Antibody Fv designs against a DUF2249 domain

The binder covers a helix and the neighbouring strands of a DUF2249 domain-containing protein from an Ignavibacteriota bacterium. The helix presents a lysine and several aromatic rings, while the strands mix hydrophobic and charged side chains. All structures and binding changes described here are computed predictions, not experimental observations.

Target sequence: MAINKITFDHRLNQGDYEAEKIFNTYKKINEGDEIALLTKSDPKKLYYKLFSKTRGSFHWVPLKEGPNEWKVIIEKSLTI

Starting Fv: VH: EVQLVESGGGLVQPGGSLRLSCAASGFTISRYRMTWVRQAPGKGLEWVSVIFVSGSTNYADSVKGRFTISRHNSKNTLFLQMNSLRAEDTAVYYCARLIYGRGMDVWGQGTTVTVSS VL: DIQMTQSPSSLSASVGDRVTITCRASQSIDIFLNWYQQKPGKAPKLLIFAASYLHTGAPSRFSGSGSGTDFTLTISSLQPEDFATYYCQQDLSPPPWTFGQGTKLEIK

Here is the predicted structure of the unmutated complex.
């Protein structure tokens, strides 16, 4: 079974437009699917936006934590 | 459901060593930052060390070079190896799960380390 | 290192009072400030994260505010179970992540 993995490279983009794209993608993916997020700086503001919109139903796995590159896996909740 | 349980504290002489364990249940520790925080008798809380999801580690200056944080992922257990212990290391040691952007949301009940002659 | 200074160090109050505790950072920490409650002999419990977000299960009478260097924890109507020590803690990356010295809230 292939895990669906979608990558957002925010290192090249700025502003709130990316947050809306990430949230819209999150709504469409299945439980267990992943979104990979790449940013130049700490993506805490995006985290809080997603938290408020999803009631924290995601798992946030920070694979790389700066200083100049962040990589985070956003996994849709795996509930049984 | 989510639980952390520390063990391994005790009485030890200055210069001695001790290894603390923190058994986790209800979640997978390798997917979270895990931390140690200590509290000396009658004093406040002091962050000691973190192990990140990547496996990289960081330490408070007061323990750098003497303490080593590690984890055994298949045992779902966090460790703190404490060497060259000093009287000022006397404290209750808590392990805690650190959620990105949300602080330390799950704590163990603590294990006591006493460094005394 | 970022120093966190709490005020007051101790406070006496009565059930039903509105209580305010402050925390000051030695440099800007944006909103990356958490509040914990600790009762004697017990582990701390998370109350507030990111300056103003109430942690799941924390009573709604607790609220937090602030950004930059100055932060406030407010208890709108003090209850008997709220007598405890309160700690602020900054979690601005990278570590070290520092706590305030604590504020002990006692029954008057």
């Amino acid at each position: 079974m292939a895990i669906n993995k979608i990558t957002f490279d925010h290192r090249l983009n700025q502003g709130d437009y990316e947050a809306e794209k990430i949230f819209n993608t999150y709504k469409k993916i299945n439980e267990g699917d992943e979104i990979a997020l790449l940013t130049k700086s700490d993506p805490k503001k995006l985290y809080y936006k997603l938290f408020s919109k999803t009631r924290g139903s995601f798992h946030w796995v920070p694979l790389k934590e700066g200083p100049n590159e962040w990589k985070v896996i956003i996994e849709k909740s795996l509930t049984i | 459901e989510v639980q952390l349980v520390e063990s391994g504290g005790g009485l030890v002489q200055p210069g001695g060593s001790l290894r603390l364990s923190c058994a986790a249940s209800g979640f997978t520790i390798s997917r979270y930052r895990m931390t140690w925080v200590r509290q000396a008798p009658g004093k406040g809380l002091e962050w000691v060390s973190v192990i990140f999801v990547s496996g990289s580690t960081n330490y408070a200056d007061s323990v750098k070079g003497r303490f080593t944080i590690s984890r055994h992922n298949s045992k779902n257990t966090l460790f703190l190896q404490m060497n060259s212990l000093r009287a000022e290391d006397t404290a209750v040691y808590y392990c805690a799960r650190l959620i990105y952007g949300r602080g330390m949301d799950v704590w163990g009940q603590g294990t006591t380390v006493t460094v005394s002659s | 290192d970022i120093q966190m200074t709490q005020s007051p160090s101790s406070l006496s109050a009565s059930v039903g009072d509105r209580v305010t505790i402050t925390c000051r950072a030695s440099q800007s920490i944006d909103i990356f400030l958490n509040w914990y409650q600790q009762k004697p002999g017990k582990a701390p419990k998370l109350l507030i994260f990111a300056a103003s977000y109430l942690h799941t299960g924390a009573p709604s009478r607790f609220s937090g505010s602030g950004s930059g260097t100055d932060f406030t924890l407010t208890i709108s109507s003090l209850q008997p179970e709220d007598f405890a020590t309160y700690y602020c803690q900054q979690d601005l990356s990278p570590p070290p992540w520092t706590f305030g010295q604590g504020t002990k809230l006692e029954i008057k």

Numbering is sequential along each chain, rather than by an antibody scheme. Binder residues are marked VH or VL, and unmarked residues are the target's. The current lead is the best design at each stage, beginning with the starting Fv.

At the start, VH Tyr100 in CDR-H3 lies against Asp42, Lys44, Tyr47 and Trp60, and hydrogen bonds to Asp42 and the Lys44 backbone. CDR-H1 and CDR-H2 cover the strands, where VH Arg31 and VH Arg33 form salt bridges with Glu75 and Glu65. VL meets the helix at Lys44, Tyr48 and Phe51.

Design 1. The interaction made by the VH V53F variant is predicted to keep about the strength of the current lead. In CDR-H2, the valine rests on Pro62. Phenylalanine also reaches Val61, and its backbone hydrogen bonds to Glu65. The site evidently has room for a larger hydrophobic group, but the added contacts bring no clear benefit, so valine stays.

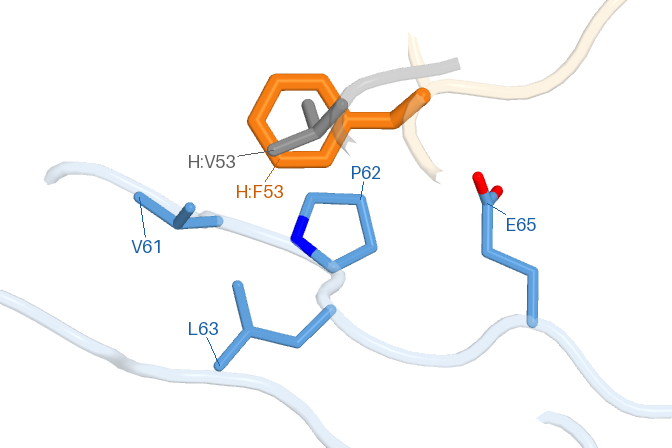
VH V53F near target Val61, Pro62, Leu63 and Glu65, with the old side chain gray, the new one orange and target residues blue. The close-ups each come from a single predicted structure, whose polar contacts are dashed; the description keeps to bonds found in a majority of the models.

Design 2. In terms of binding, VH R31Y with VH Y32W is expected to leave the Fv on par with the current lead. Both original CDR-H1 residues touch His59, and the arginine also hydrogen bonds to it and pairs with Glu75. Neither replacement holds a lasting contact, which suggests that this edge contributes little. The mutations are not kept.

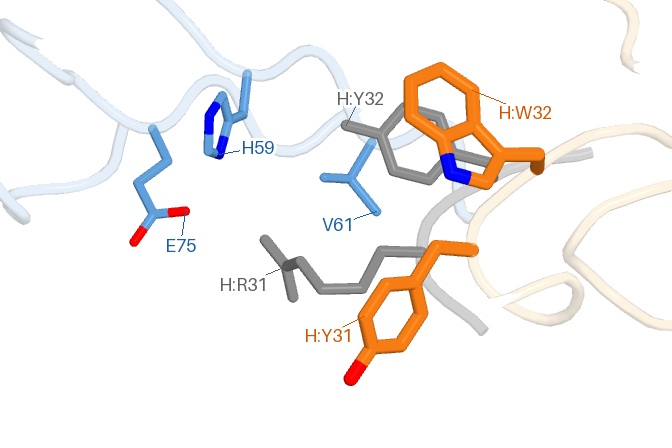
VH R31Y and VH Y32W near target His59, Val61 and Glu75.

Design 3. The VH Y100R variant's affinity is estimated to be lower than that of the current lead. The complex cannot be modelled reliably, so the arginine's contacts are unknown. A flexible cation is probably a poor substitute for a ring lying among Tyr47, Trp60 and the positively charged Lys44, even with Asp42 nearby. Tyrosine stays.

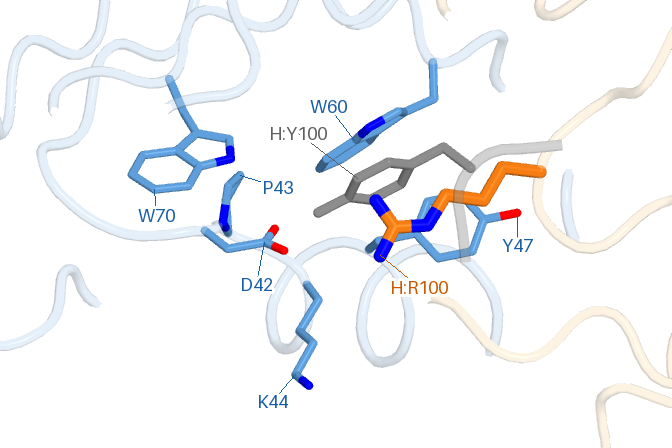
VH Y100R with target Asp42, Lys44, Tyr47 and Trp60.

Design 4. With VH R31K, the interaction is predicted to stay about as strong as in the current lead. Lysine keeps the charge but only grazes His59 and Glu75, giving up the arginine's hydrogen bond and salt bridge. As in design 2, these seem dispensable, perhaps because water competes for exposed polar groups. The lead is unchanged.

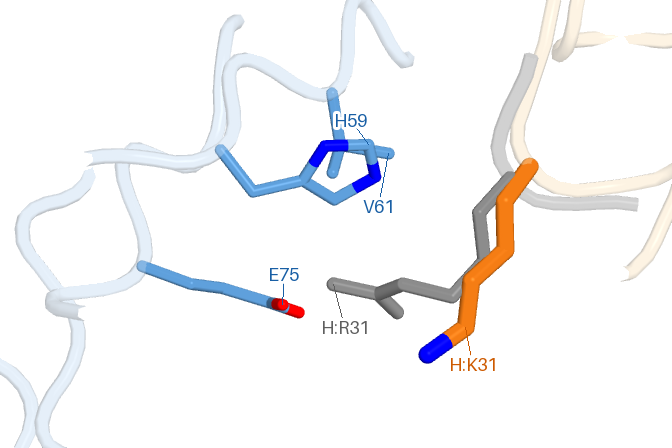
VH R31K beside target His59, Val61 and Glu75.

Design 5. For binding the target, VH S54D is expected to make the Fv superior to the current lead. The CDR-H2 serine just brushes Leu63, and aspartate comes similarly close to Leu63 and Lys64. No salt bridge forms, but a negative charge near Lys64 may help at longer range. VH Val53 also gains Leu63 and VH Tyr100 gains Pro62, while VH Arg31 stops resting on His59. This becomes the lead.

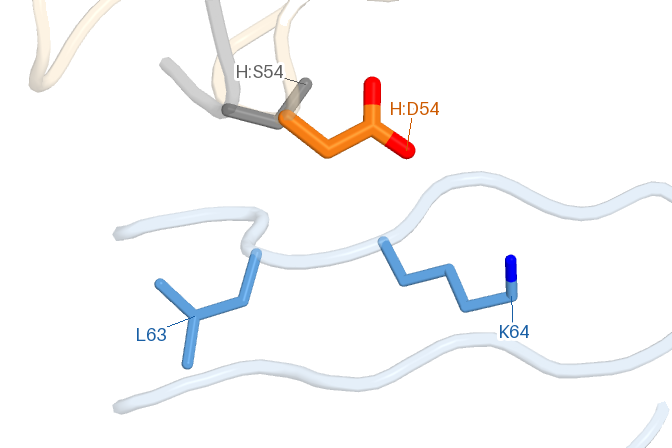
VH S54D beside target Leu63 and Lys64.

Design 6. The affinity of the VH V53S and VH Y100N variant is estimated to be far lower than that of the current lead. No dependable structure emerges. Small polar residues replace both the valine on Pro62 and Leu63 and the tyrosine against Tyr47 and Trp60. Lost hydrophobic contact is a likely cause, though the two effects cannot be separated. Neither mutation is kept.

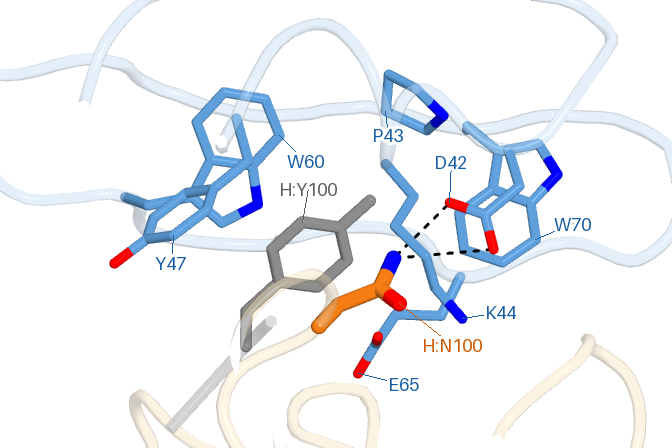
VH Y100N with target Asp42, Lys44, Tyr47 and Trp60.

Design 7. The interaction made by the VL I31S and VL L92Y variant is predicted to gain strength over the current lead. In CDR-L1, serine keeps the isoleucine's contact with Tyr48 and adds a hydrogen bond from its backbone. In CDR-L3, tyrosine lies against Lys44, where leucine had no regular partner, and aromatic rings suit a lysine's long chain. VH Tyr100 shifts from Lys44 and Pro62 toward Asp42, and VH Arg102 bonds to the Gly56 backbone. Either mutation could be responsible, and both carry forward.

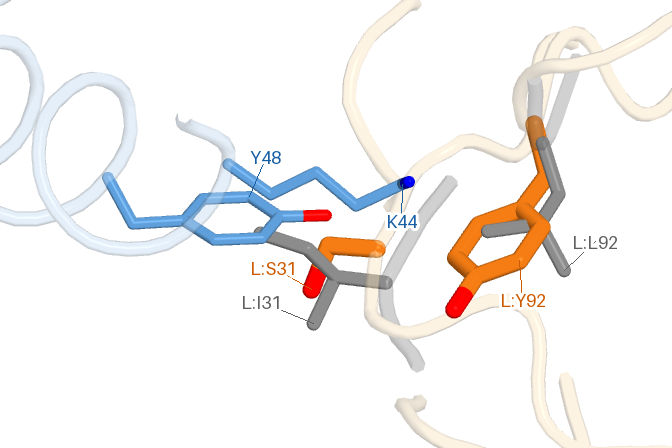
VL I31S and VL L92Y near target Lys44 and Tyr48, with the old binder laid onto the new pose.

Design 8. In binding terms, VL Y53K is expected to make the Fv inferior to the current lead. The CDR-L2 tyrosine leans on Phe51, whereas lysine only skims Tyr48. Contacts also rearrange around CDR-H3, but the simplest reading is that this aromatic patch prefers a ring to a charged chain. The tyrosine is retained.

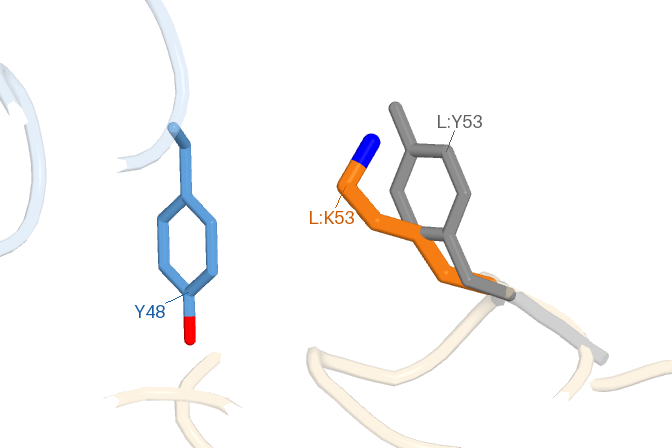
VL Y53K near target Tyr48, with the old binder laid onto the new pose.

Design 9. The VH Y100W variant's affinity is estimated to be much lower than that of the current lead. Tryptophan still meets Tyr47 and Trp60 and adds Lys44 and Pro62, but the hydrogen bonds to Asp42 and Tyr47 disappear. Lys44 trades its contact with VL Tyr92 for a salt bridge with VL Asp30. Extra ring surface apparently cannot replace the tyrosine's polar contacts, and the mutation is dropped.

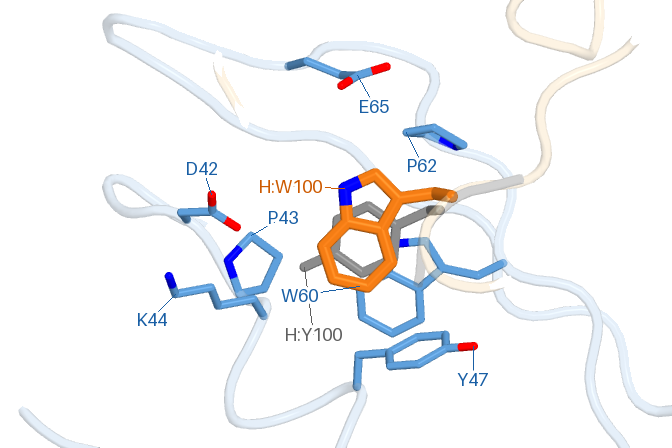
VH Y100W among target Asp42, Lys44, Tyr47, Trp60 and Pro62.

Design 10. With VH Y32L and VH D54R, the interaction is predicted to lose much of its strength against the current lead. Leucine gives up the tyrosine's contact with His59, while arginine settles against Leu63. Since losing His59 cost little in design 2, the charge reversal near Lys64 is the likelier cause, although it is not tested alone. Both mutations are dropped.

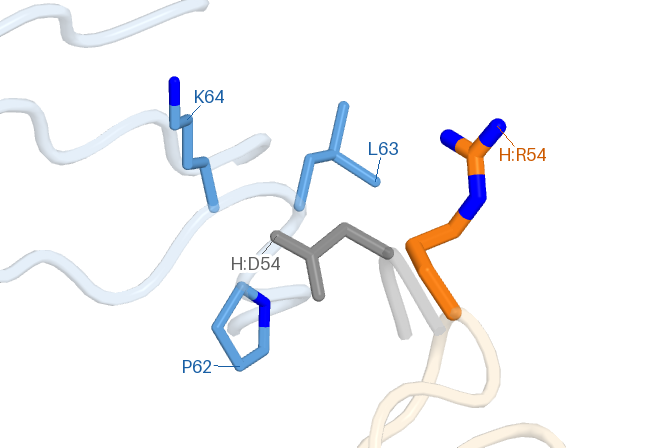
VH D54R beside target Pro62, Leu63 and Lys64.

Design 11. As a binder, the VH D54F variant is expected to be inferior to the current lead. Phenylalanine makes fuller contact than aspartate, lying against Leu63 and Glu65, but VH Val53 loses Leu63. The result fits the idea that charge matters more than contact area at this position. Aspartate stays.

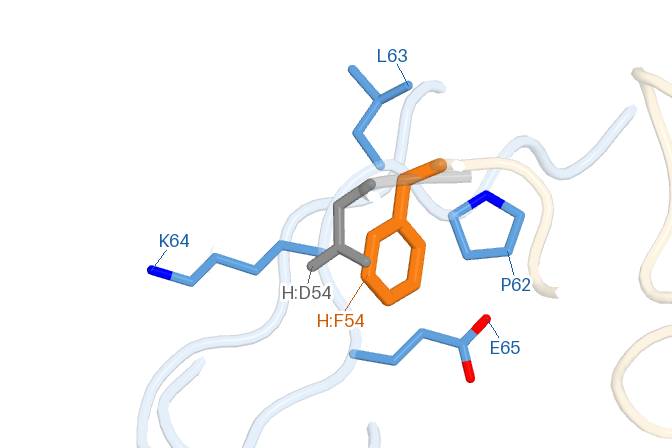
VH D54F beside target Leu63, Lys64 and Glu65.

Design 12. The VH R102Q variant's affinity is estimated to be higher than that of the current lead. The CDR-H3 arginine lies on Phe51 and bonds to the Gly56 backbone, while the shorter, neutral glutamine hydrogen bonds to Tyr47 instead. VH Tyr100 regains Pro62 and Lys44, including the backbone bond, although it packs less against Asp42 and VL Tyr92 leaves Lys44. Better seating of the loop may explain the gain, as may less positive charge near a lysine-rich helix. This becomes the lead.

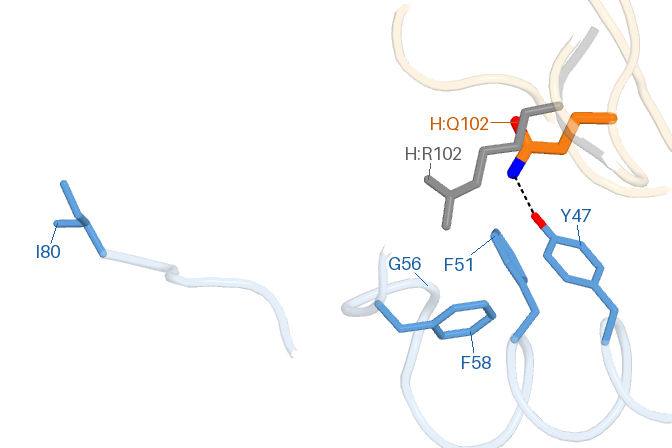
VH R102Q near target Tyr47, Phe51 and Gly56.

Design 13. The interaction made by the VH R31L and VH Y100W variant is predicted to be far weaker than in the current lead. The structure is too uncertain to read. Leucine cannot form the arginine's salt bridge with Glu75, but designs 2, 4 and 9 point to the tryptophan as the more probable cause. Neither mutation is kept.

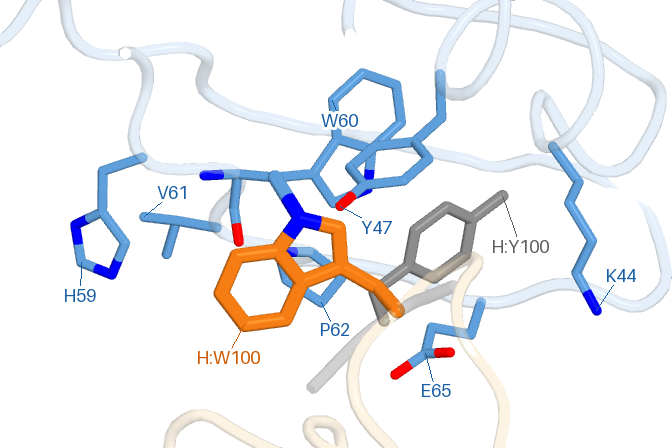
VH Y100W with target Lys44, Tyr47, Trp60 and Pro62.

Design 14. For binding, VH R31K with VH Y100L is expected to leave the Fv far inferior to the current lead. Again the binder cannot be placed with confidence. The lysine was tolerated alone in design 4, so suspicion falls on the leucine, which has neither a ring for Tyr47 and Trp60 nor a hydroxyl for Asp42. The lead stands.

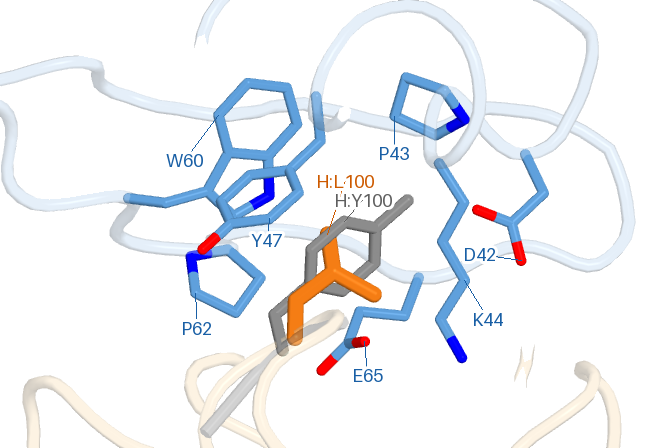
VH Y100L with target Asp42, Lys44, Tyr47 and Trp60.

Design 15. With VH Y100W alone, now alongside VH Gln102, affinity is estimated to be far below that of the current lead. Tryptophan preserves the packing with Lys44, Tyr47, Trp60 and Pro62, and the backbone bond to Tyr47. It loses the hydrogen bonds to Asp42 and the Lys44 backbone, and VL Phe49 leaves Tyr48. The Asp42 bond is also lost in design 9, which strongly suggests that the tyrosine hydroxyl matters. Tyrosine stays.

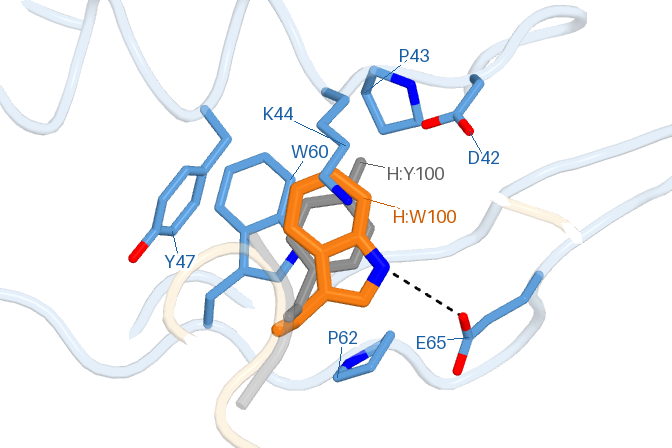
VH Y100W among target Asp42, Lys44, Tyr47, Trp60 and Pro62.

Design 16. The interaction made by the VH R33I and VH D54T variant is predicted to weaken greatly against the current lead. Isoleucine gives up the CDR-H1 salt bridge with Glu65 and scarcely reaches Pro62. Threonine contacts Leu63 but removes the charge near Lys64. VH Val53 slides from Pro62 and Leu63 to Val61, and VL Tyr53 loses Phe51. Either lost charge could account for the result, and neither mutation is kept.

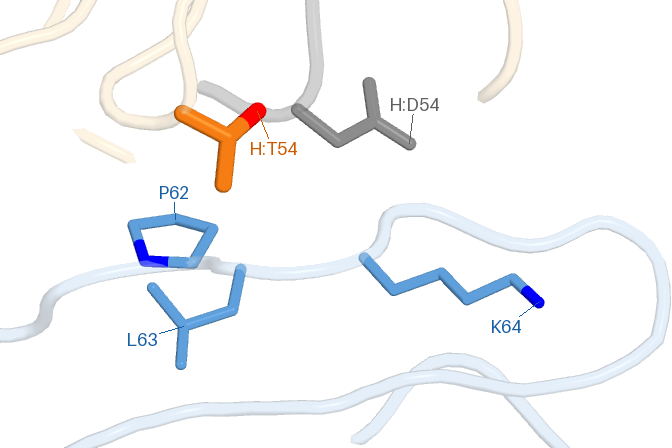
VH D54T beside target Pro62, Leu63 and Lys64.

Design 17. In terms of binding, VH L98N with VL F32Q is expected to make the Fv superior to the current lead. VH position 98, in CDR-H3, has no persistent target contact before or after. In CDR-L1, phenylalanine lies against Lys44 and Tyr48, while glutamine keeps only Lys44 and adds a hydrogen bond to it, for which an amide is well suited. VL Asp91 loses its salt bridge and backbone bond to Lys44, while VH Tyr100 gains Glu65 and VH Arg31 gains Val61. The contacts do not settle which mutation helps, and both carry forward.

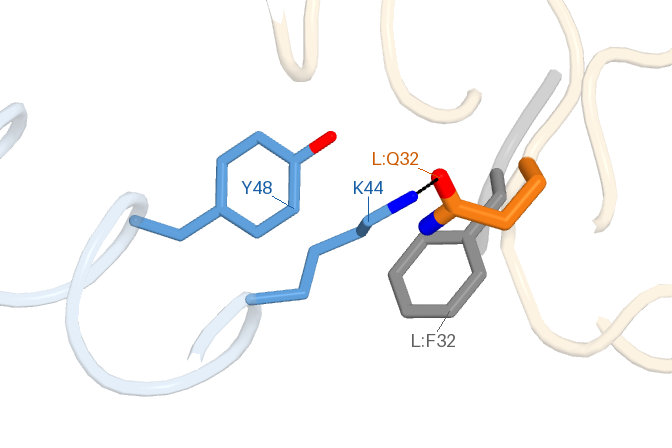
VL F32Q beside target Lys44 and Tyr48.

Design 17 is the best overall. It carries VH S54D, L98N and R102Q with VL I31S, F32Q and L92Y. Its interface is modelled with confidence, and it is predicted to bind far better than the starting Fv.

Final Fv: VH: EVQLVESGGGLVQPGGSLRLSCAASGFTISRYRMTWVRQAPGKGLEWVSVIFVDGSTNYADSVKGRFTISRHNSKNTLFLQMNSLRAEDTAVYYCARNIYGQGMDVWGQGTTVTVSS VL: DIQMTQSPSSLSASVGDRVTITCRASQSIDSQLNWYQQKPGKAPKLLIFAASYLHTGAPSRFSGSGSGTDFTLTISSLQPEDFATYYCQQDYSPPPWTFGQGTKLEIK

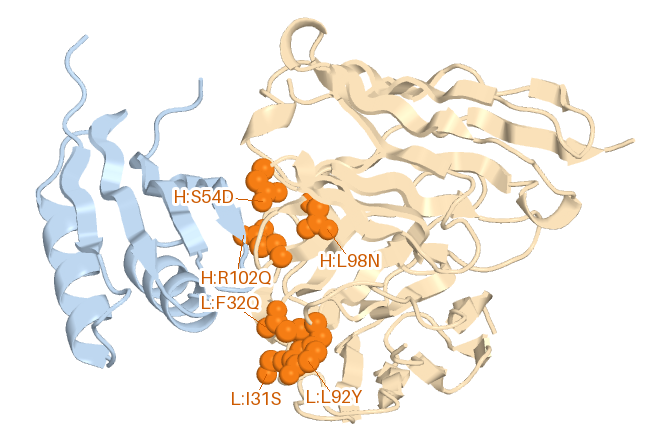
The final complex, with the target pale blue, the binder pale orange and side chains that differ from the start as orange spheres.

Above all, the predictions favor tyrosine at VH 100, with its ring against Tyr47 and Trp60 and its hydrogen bonds to Asp42 and the Lys44 backbone. Tryptophan and arginine fare worse there, as do the combinations containing leucine or asparagine. Along the helix, they favor glutamine at VH 102 to bond with Tyr47, and an aromatic ring at VL 53 that joins VL Phe49 over Tyr48 and Phe51. Glutamine at VL 32 suits Lys44, though it is tested only with VH Asn98, just as VL Ser31 and VL Tyr92 are tested only as a pair.

On the strands, the predictions favor aspartate at VH 54 near Lys64, and accept valine or phenylalanine at VH 53 over Pro62. The salt bridge from VH Arg33 to Glu65 is prudent to keep, although its value is never isolated and that arginine ends up near the like charge of Lys44. VH 31 and 32 appear tolerant. The changes to avoid are replacing VH Tyr100, putting lysine at VL 53, and trading the negative charge at VH 54 for bulk or a positive charge.